Side-chain replacements in a nanobody directed at a nucleotidyl transferase domain

The target was a polymerase nucleotidyl transferase domain-containing protein from Actinomycetota, possibly a single domain of it: MLVGERAEEVRVLLERLAAWAGRRPDVCALALVGSWARGAAGPTSDVDVVLLTTEPWRYVDHVDWLDDVGAVHLLQTRSWGAVTERRVALPSGLEVEFGIGSPSWASTDPVDPGTRRVVTDGLGVLHDPDGALARLVAAC

The starting binder was a nanobody (VHH) of 116 residues: QLQLVESGGGLVQAGGSLRLSCTASGSTFSMGWFRQGPGKEREFVAYILDNSGSTYYADSVKGRFTISRDNAKNTLYLQMNSLKSEDTAVYYCAAFSLEVEGGFVWGKGTRVTVSS

Co-folded model of the target and the binder:
Amino acid sequence: MLVGERAEEVRVLLERLAAWAGRRPDVCALALVGSWARGAAGPTSDVDVVLLTTEPWRYVDHVDWLDDVGAVHLLQTRSWGAVTERRVALPSGLEVEFGIGSPSWASTDPVDPGTRRVVTDGLGVLHDPDGALARLVAAC
Amino acid sequence: QLQLVESGGGLVQAGGSLRLSCTASGSTFSMGWFRQGPGKEREFVAYILDNSGSTYYADSVKGRFTISRDNAKNTLYLQMNSLKSEDTAVYYCAAFSLEVEGGFVWGKGTRVTVSS
Repeated sequence: MLVGERAEEVRVLLERLAAWAGRRPDVCALALVGSWARGAAGPTSDVDVVLLTTEPWRYVDHVDWLDDVGAVHLLQTRSWGAVTERRVALPSGLEVEFGIGSPSWASTDPVDPGTRRVVTDGLGVLHDPDGALARLVAAC
Repeated sequence: QLQLVESGGGLVQAGGSLRLSCTASGSTFSMGWFRQGPGKEREFVAYILDNSGSTYYADSVKGRFTISRDNAKNTLYLQMNSLKSEDTAVYYCAAFSLEVEGGFVWGKGTRVTVSS
């Protein structure tokens, strides 16, 4: 029951994020990764999301978009090479990690080894208007 | 846990049509089709998000193929029109599910052969 209640909350969150991404012209891709994507999540697992954008600064240097996605707290900002992580909390206490990167994260010419590992571990496409994530999945 | 069963493959003449089906044994978040032609890498064909109904297509099939889903039957379809010899491949159903360990599941595939 607890995992099932959390799974439904996550489903609703992912639908919200996909709709939000569809209203943002600069957002080229949105994907679920991590334990929820590989089917290993428990009741306390964070939701991990990759956000690919032509304008990373919008999501790294600002907090205004956090209201749009339903977050009530920004917990942490951290750089990981080509990806900047923004960890937030929802009213329920569910934590979401946004990994913000450029469209090149999803390149297939060639596929970055780190990206390949993420995809191979599990990736659920939420928003992909140009098919970049779909092509990436096929190449892995 | 989650099982995907494809059907509908076969031999068809160029310019013809074929419809593939894939039935899932449980809940999915998204479903799609991939294919692998002889001596080629596996390539994306199309997918659909279960809740929004949003669809995505490879450039090579846009305008010719239509992906759809019947939620009551838990079944994914691929309507393939104006088939070309280049469409010859084994077609794989794939699904992403929050309910299953592994998260992403492949079907066994169904063969499509387009004769010229």

The site centred on a target strand running from Gly124 to His127, flanked by helices bearing Arg11, Leu14 and Glu15, and Ala134, Val137 and Ala138. Target Leu32, Ala37, Arg38 and the Asp128–Pro129 loop extended this mixed hydrophobic and charged surface. Numbering is sequential along each chain and follows no antibody scheme.

All structures and effects on binding were computed, and none was tested experimentally. Each design was compared with its parent, the best design up to that point, and replacements were carried forward only where stated. Replaced residues always belonged to the binder.

(1) The replacement p.Leu49Gly removed a side chain that lightly touched target Val125 and Leu126. Carrying it, the nanobody was predicted to bind far more weakly than the parent. No reliable complex emerged, so contacts could not explain the result, although glycine may have left a gap or loosened the local backbone.

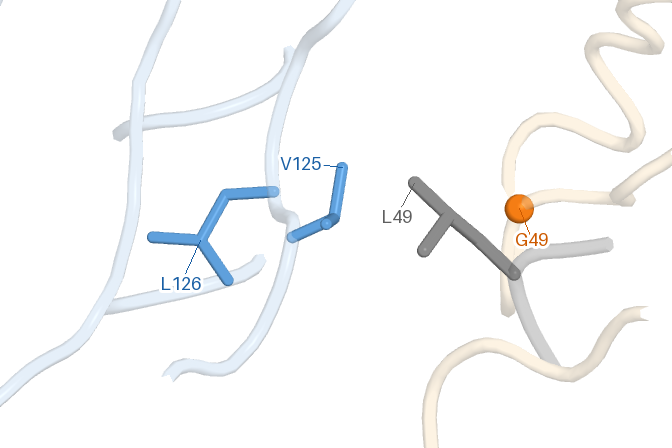
The p.Leu49Gly replacement beside target Val125 and Leu126, with the old side chain in gray, the new residue in orange and the target residues in blue. Only one of the repeated predictions is pictured each time, with dashes for its possible hydrogen bonds; the text counts only contacts that most of the models share.

(2) In p.Ser27Asp, an acidic residue replaced a serine that grazed target Arg11. The change was judged neutral for predicted binding. Asp27 made no persistent contact despite its complementary charge, suggesting that the position was too peripheral to support a salt bridge.

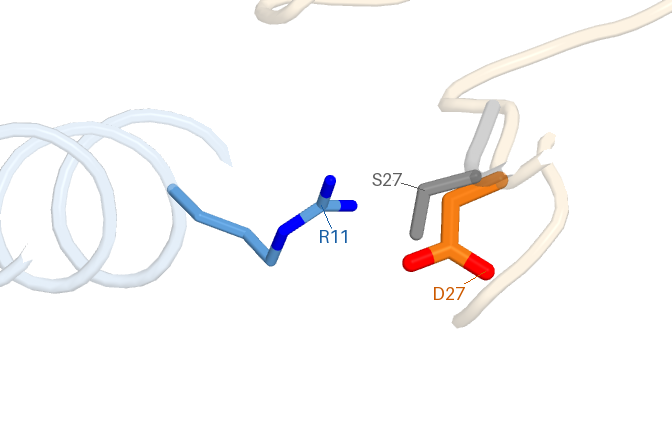
The p.Ser27Asp replacement with target Arg11.

(3) The p.Asn51Phe design altered an asparagine that hydrogen-bonded to target Arg11 and Glu15 and lay against the latter. Its modelled binding was far stronger than the parent's, and it became the new parent. Phe51 rested on target Glu15 and Ala18, while binder Arg42 gained a hydrogen bond to the backbone of target Ala138. Covering the alanine and the aliphatic part of the glutamate was probably worth more than exposed hydrogen bonds, for which water competes.

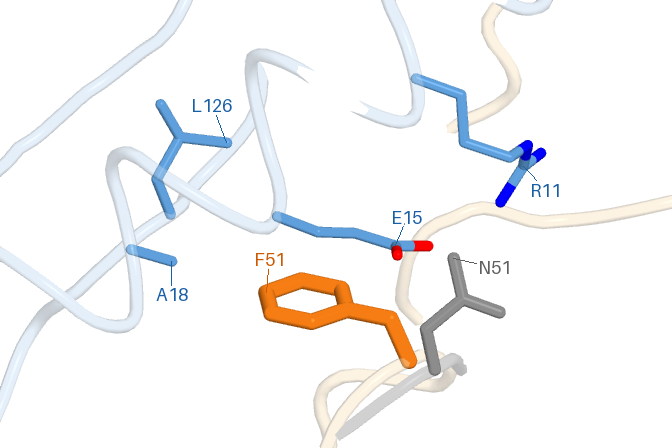
The p.Asn51Phe replacement with target Arg11, Glu15, Ala18 and Leu126.

(4) The replacement p.Ser54Thr added a methyl group to a residue without stable target contact. With it, the nanobody was expected to bind more strongly, and it was carried forward. Thr54 likewise stayed off the target, although a backbone hydrogen bond appeared between binder Glu101 and target Gly39. Contacts at the replaced position did not explain the gain.

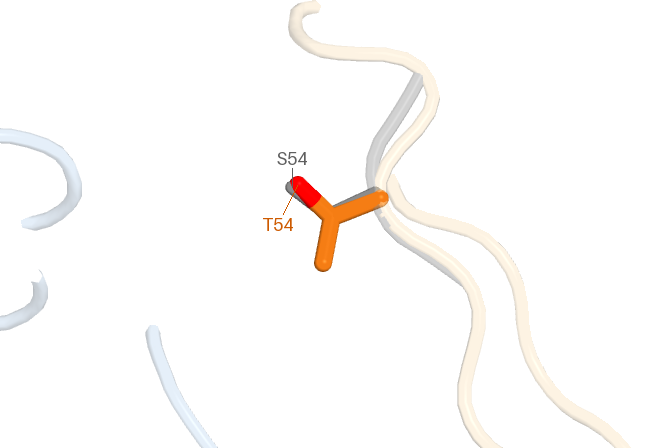
The p.Ser54Thr replacement, with no target residue near enough to be drawn.

(5) Binder Phe104, which lay against target Val137, was shortened by p.Phe104Val. This amounted to a large loss in predicted binding. Val104 only brushed target Leu123, and the binder lost both the packing of Leu49 against target Val125 and the bond from Glu101 to target Gly39. Valine apparently gave up the ring's contact without supplying a useful interaction in exchange.

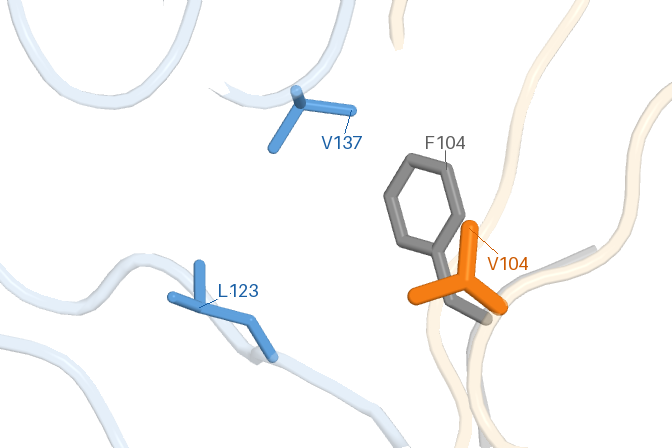
The p.Phe104Val replacement with target Leu123 and Val137.

(6) The p.Tyr47Leu design exchanged an aromatic residue resting on target Val125 for an aliphatic one. Its computed binding was weaker than the parent's. Leu47 still met Val125, but the bond between binder Glu101 and target Gly39 was absent. The broader tyrosine may have filled this space better, though the local contacts showed little difference.

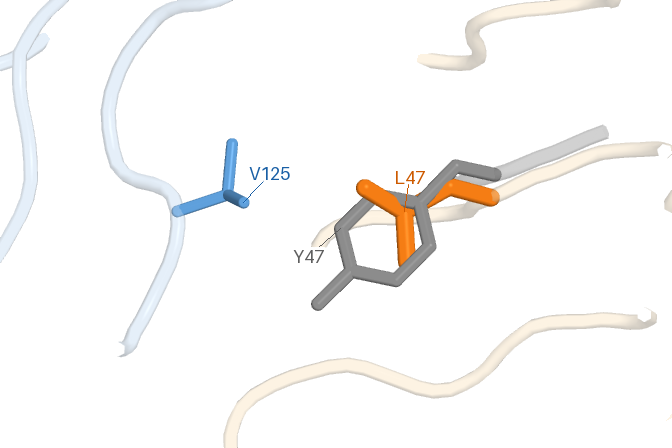
The p.Tyr47Leu replacement with target Val125.

(7) In p.Leu49Gln, an amide replaced the leucine, which in this parent sat against target Val125. Carrying glutamine, the nanobody was predicted to be a far weaker binder. Gln49 hydrogen-bonded to the Val125 backbone in place of the packing, and binder Glu101 lost its bond to target Gly39. Together with the glycine result, this suggested a need for nonpolar bulk at position 49.

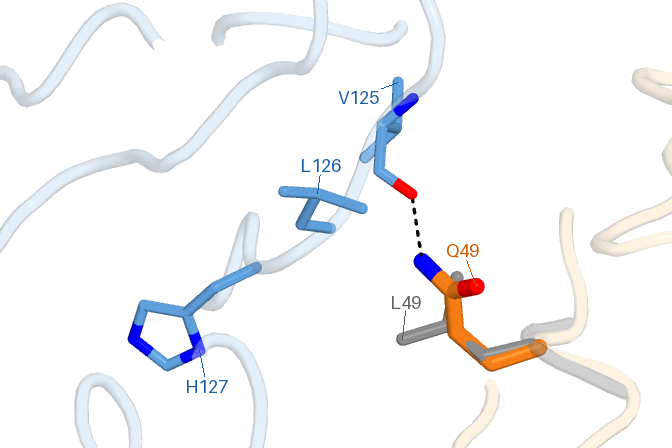
The p.Leu49Gln replacement with target Val125, Leu126 and His127.

(8) The replacement p.Phe96Val removed a ring seated among target Leu32, Ala37, Leu123 and Gly124. It was judged strongly detrimental to modelled binding. Val96 reached only Gly124, and binder Leu49 no longer packed against target Val125. New contacts from binder Phe29 to target Arg11 and binder Val100 to target Val3 did not compensate, probably because a hydrophobic hollow was left underfilled.

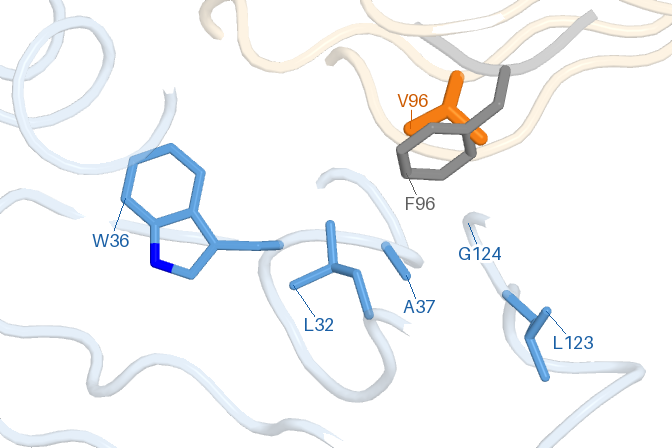
The p.Phe96Val replacement with target Leu32, Trp36, Ala37, Leu123 and Gly124.

(9) The p.Tyr56Leu design changed a tyrosine that covered target Asp128 and Pro129 and hydrogen-bonded to the Asp128 backbone. Its predicted binding was on par with the parent's. Leu56 merely skimmed those residues and target Gly131, but binder Tyr47 took up a bond to the Asp128 backbone and met target Ala134, which may have offset the loss.

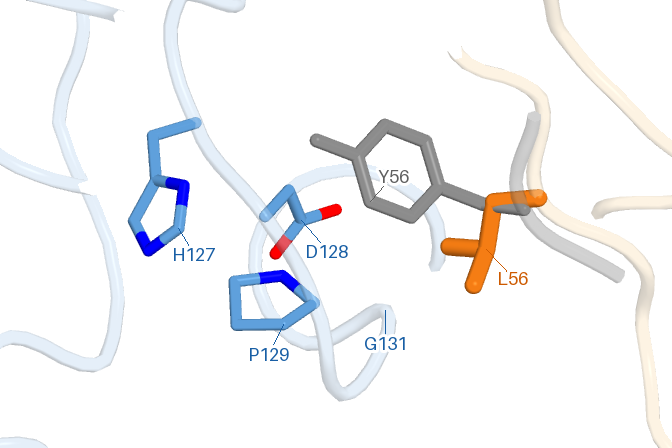
The p.Tyr56Leu replacement with target His127, Asp128, Pro129 and Gly131.

(10) The pair p.Thr28Gln/p.Tyr47Val altered a threonine in marginal contact with target Arg11 and the tyrosine lying on target Val125. With both, the nanobody was expected to bind far more weakly, and it could not be placed on the target with confidence. A cost from shrinking Tyr47 would agree with design 6, but the two effects were not separated.

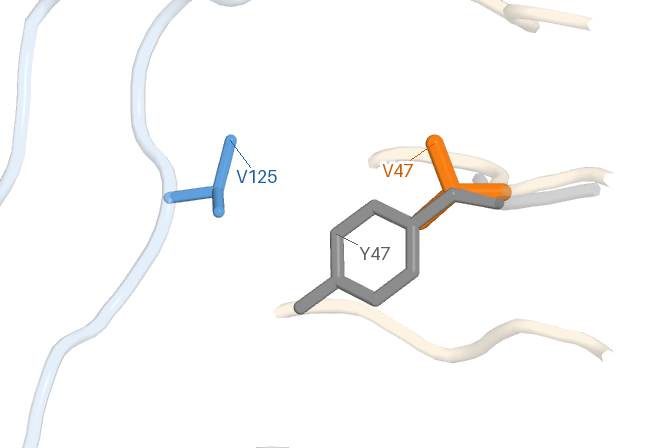
The p.Tyr47Val replacement with target Val125.

(11) In p.Glu99Gly/p.Phe104Asn, the outgoing glutamate had grazed target Gly39 and the phenylalanine had leaned on target Val137. The pair counted as a gain in predicted binding, and both were carried forward. Gly99 still grazed Gly39, while Asn104 hydrogen-bonded to the backbone of target Leu123. Binder Leu98 gained contact with target Trp36, and binder Glu101 lost its bond to Gly39. Asparagine may have offered a polar interaction unavailable to valine, or glycine may have let the loop settle; neither could be credited alone.

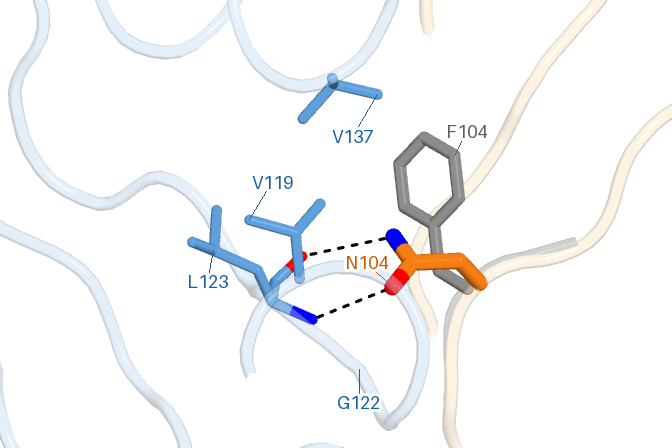
The p.Phe104Asn replacement with target Val119, Gly122, Leu123 and Val137.

(12) The p.Phe51Asn design put asparagine back in place of the ring on target Glu15 and Ala18. Its modelled binding was far weaker than the parent's. Asn51 touched and hydrogen-bonded to Glu15 but did not reach Ala18, supporting the inference that this helix face favored nonpolar coverage.

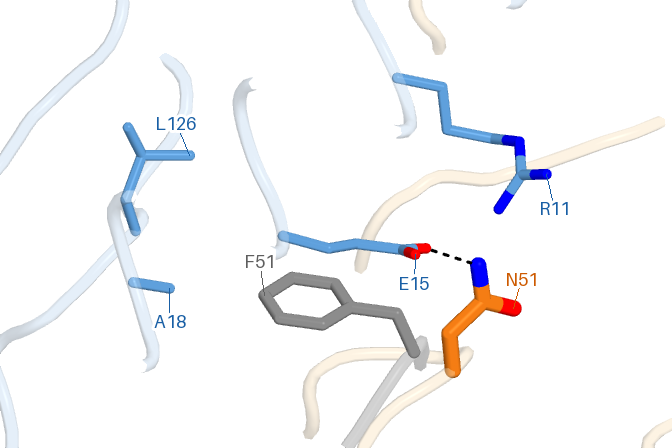
The p.Phe51Asn replacement with target Arg11, Glu15, Ala18 and Leu126.

(13) The replacement p.Tyr56Ile exchanged the tyrosine that packed against and hydrogen-bonded to the target's Asp128–Pro129 loop. Carrying it, the nanobody was predicted to bind much as the parent did. Ile56 kept only the packing against Asp128. Binder Gly103 gained a backbone hydrogen bond with target Ala37, while binder Leu98 left target Trp36. As with leucine, the ring and hydroxyl appeared dispensable.

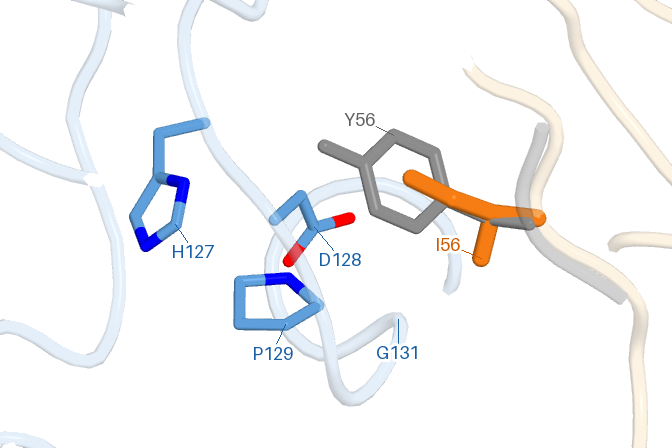
The p.Tyr56Ile replacement with target His127, Asp128, Pro129 and Gly131.

(14) In p.Glu101Leu, a hydrophobic residue replaced a glutamate that brushed target Gly39. The change was rated neutral for computed binding. Leu101 found no lasting partner, and binder Leu98 lost contact with target Trp36. The side chain at position 101 probably faced solvent, where its character mattered little.

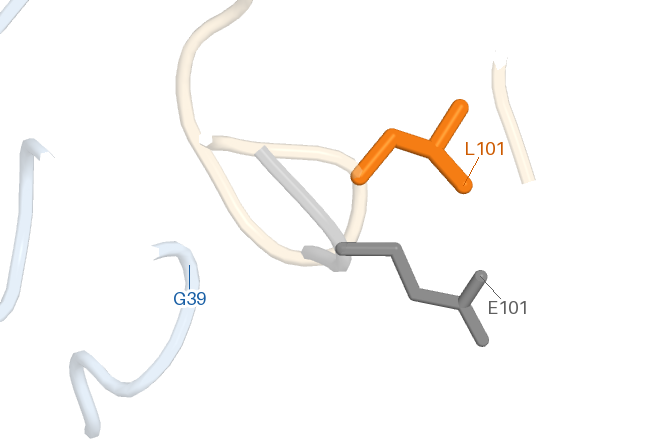
The p.Glu101Leu replacement with target Gly39.

(15) The p.Phe29Met design placed a flexible side chain where a ring had met target Leu14 and Leu126. Its predicted binding roughly matched the parent's. Met29 retained only the Leu14 contact, suggesting that hydrophobic contact with the helix was sufficient here.

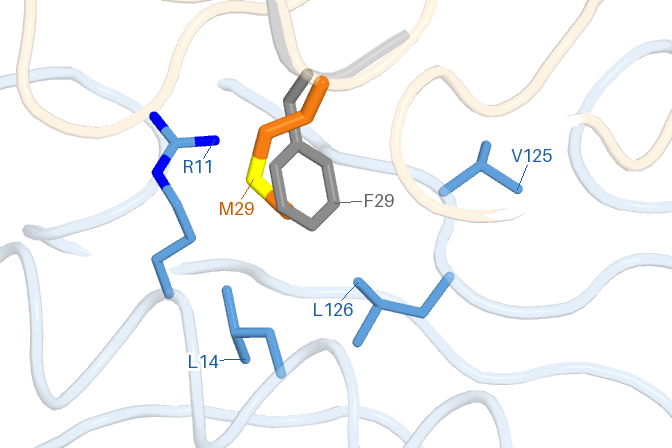
The p.Phe29Met replacement with target Arg11, Leu14, Val125 and Leu126.

(16) The pair p.Phe51Asn/p.Gly102Val changed the ring on target Glu15 and Ala18 and a glycine lightly touching target Ala37, Arg38 and Gly39. With these replacements, the nanobody was expected to be a far weaker binder. Asn51 hydrogen-bonded to Glu15 and Val102 lay against Gly39, while binder Phe96 and Leu98 lost target Leu123 and Trp36, respectively. Because p.Phe51Asn alone had been very costly, the effect of Val102 remained unresolved.

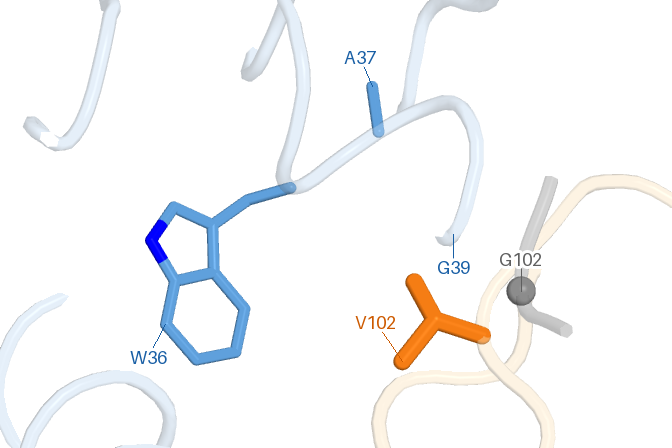
The p.Gly102Val replacement with target Trp36, Ala37 and Gly39.

(17) In p.Phe51Tyr/p.Phe96Trp, two rings were enlarged, the first on target Glu15 and Ala18, the second among target Leu32, Ala37, Leu123 and Gly124. The combination represented a large loss in modelled binding. Tyr51 kept its packing and hydrogen-bonded to the backbone of target Leu126, and binder Gly102 formed a backbone bond with target Arg38, but Trp96 retained only Gly124. A poor fit of tryptophan in the hollow was plausible, although neither replacement was tested alone.

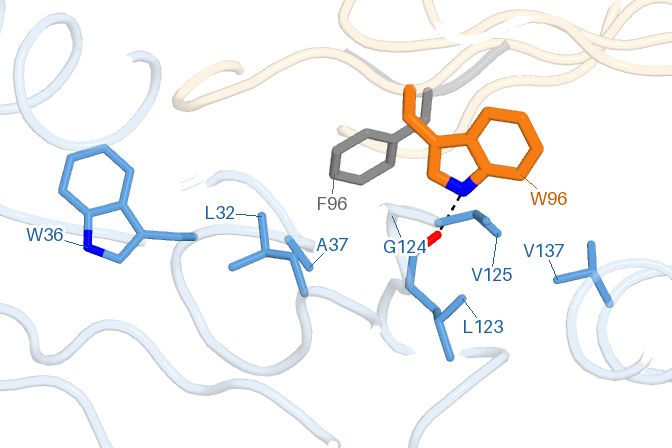
The p.Phe96Trp replacement with target residues including Leu32, Ala37, Leu123 and Gly124.

(18) The p.Phe29Trp design enlarged the ring that contacted target Leu14 and Leu126. Its computed binding was comparable to the parent's. Trp29 kept both contacts, reached target Glu15 and hydrogen-bonded to the backbone of target Val125, while binder Leu98 lost target Trp36. Position 29 seemed to accept various large hydrophobic residues, with no net benefit from the added contacts.

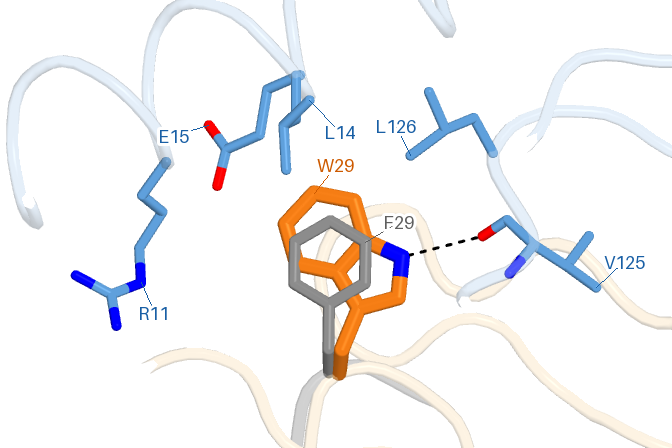
The p.Phe29Trp replacement with target Arg11, Leu14, Glu15, Val125 and Leu126.

The best design overall was design 11, which carried p.Asn51Phe/p.Ser54Thr/p.Glu99Gly/p.Phe104Asn. It was predicted to bind far more strongly than the starting nanobody, and its interface was modelled with confidence.

Its sequence was: QLQLVESGGGLVQAGGSLRLSCTASGSTFSMGWFRQGPGKEREFVAYILDFSGTTYYADSVKGRFTISRDNAKNTLYLQMNSLKSEDTAVYYCAAFSLGVEGGNVWGKGTRVTVSS

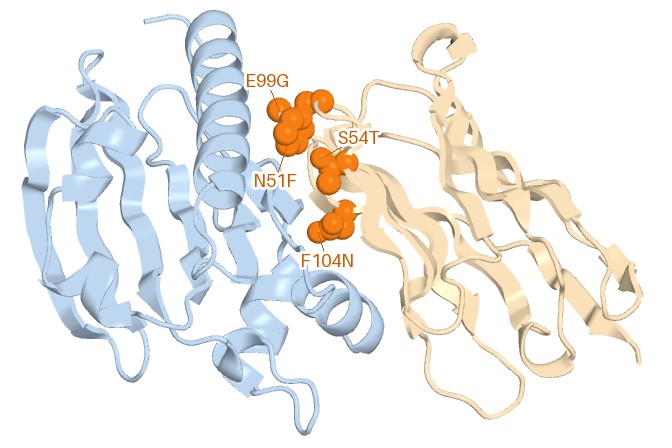
The whole final complex, with the target in pale blue, the binder in pale orange and the side chains that differ from the start as orange spheres.

Taken together, the predictions favored a binder that covered the target's central strand and neighbouring helices with well-fitted hydrophobic side chains. The clearest preferences were for Phe51 on target Glu15 and Ala18, Phe96 among target Leu32, Ala37, Leu123 and Gly124, and Leu49 and Tyr47 on target Val125. Binder Leu98 against target Val10, Arg11, Leu14 and Trp36, and binder Phe34, Arg42, Phe44 and Trp106 along the target's Ala134–Ala138 helix, also formed part of the interface but were never varied.

The predictions further favored Thr54, for no evident structural reason, and Gly99 together with Asn104, which bonded to the target backbone. They tolerated phenylalanine, methionine or tryptophan at binder position 29, tyrosine, leucine or isoleucine at 56, and the changes of charge tried at 27 and 101. They disfavored smaller aliphatic residues at 47, glycine at 49, valine at 96 or 104, and the joint enlargement of 51 and 96. They also strongly disfavored trading nonpolar packing at 49 or 51 for an amide side chain, even when that amide formed a hydrogen bond.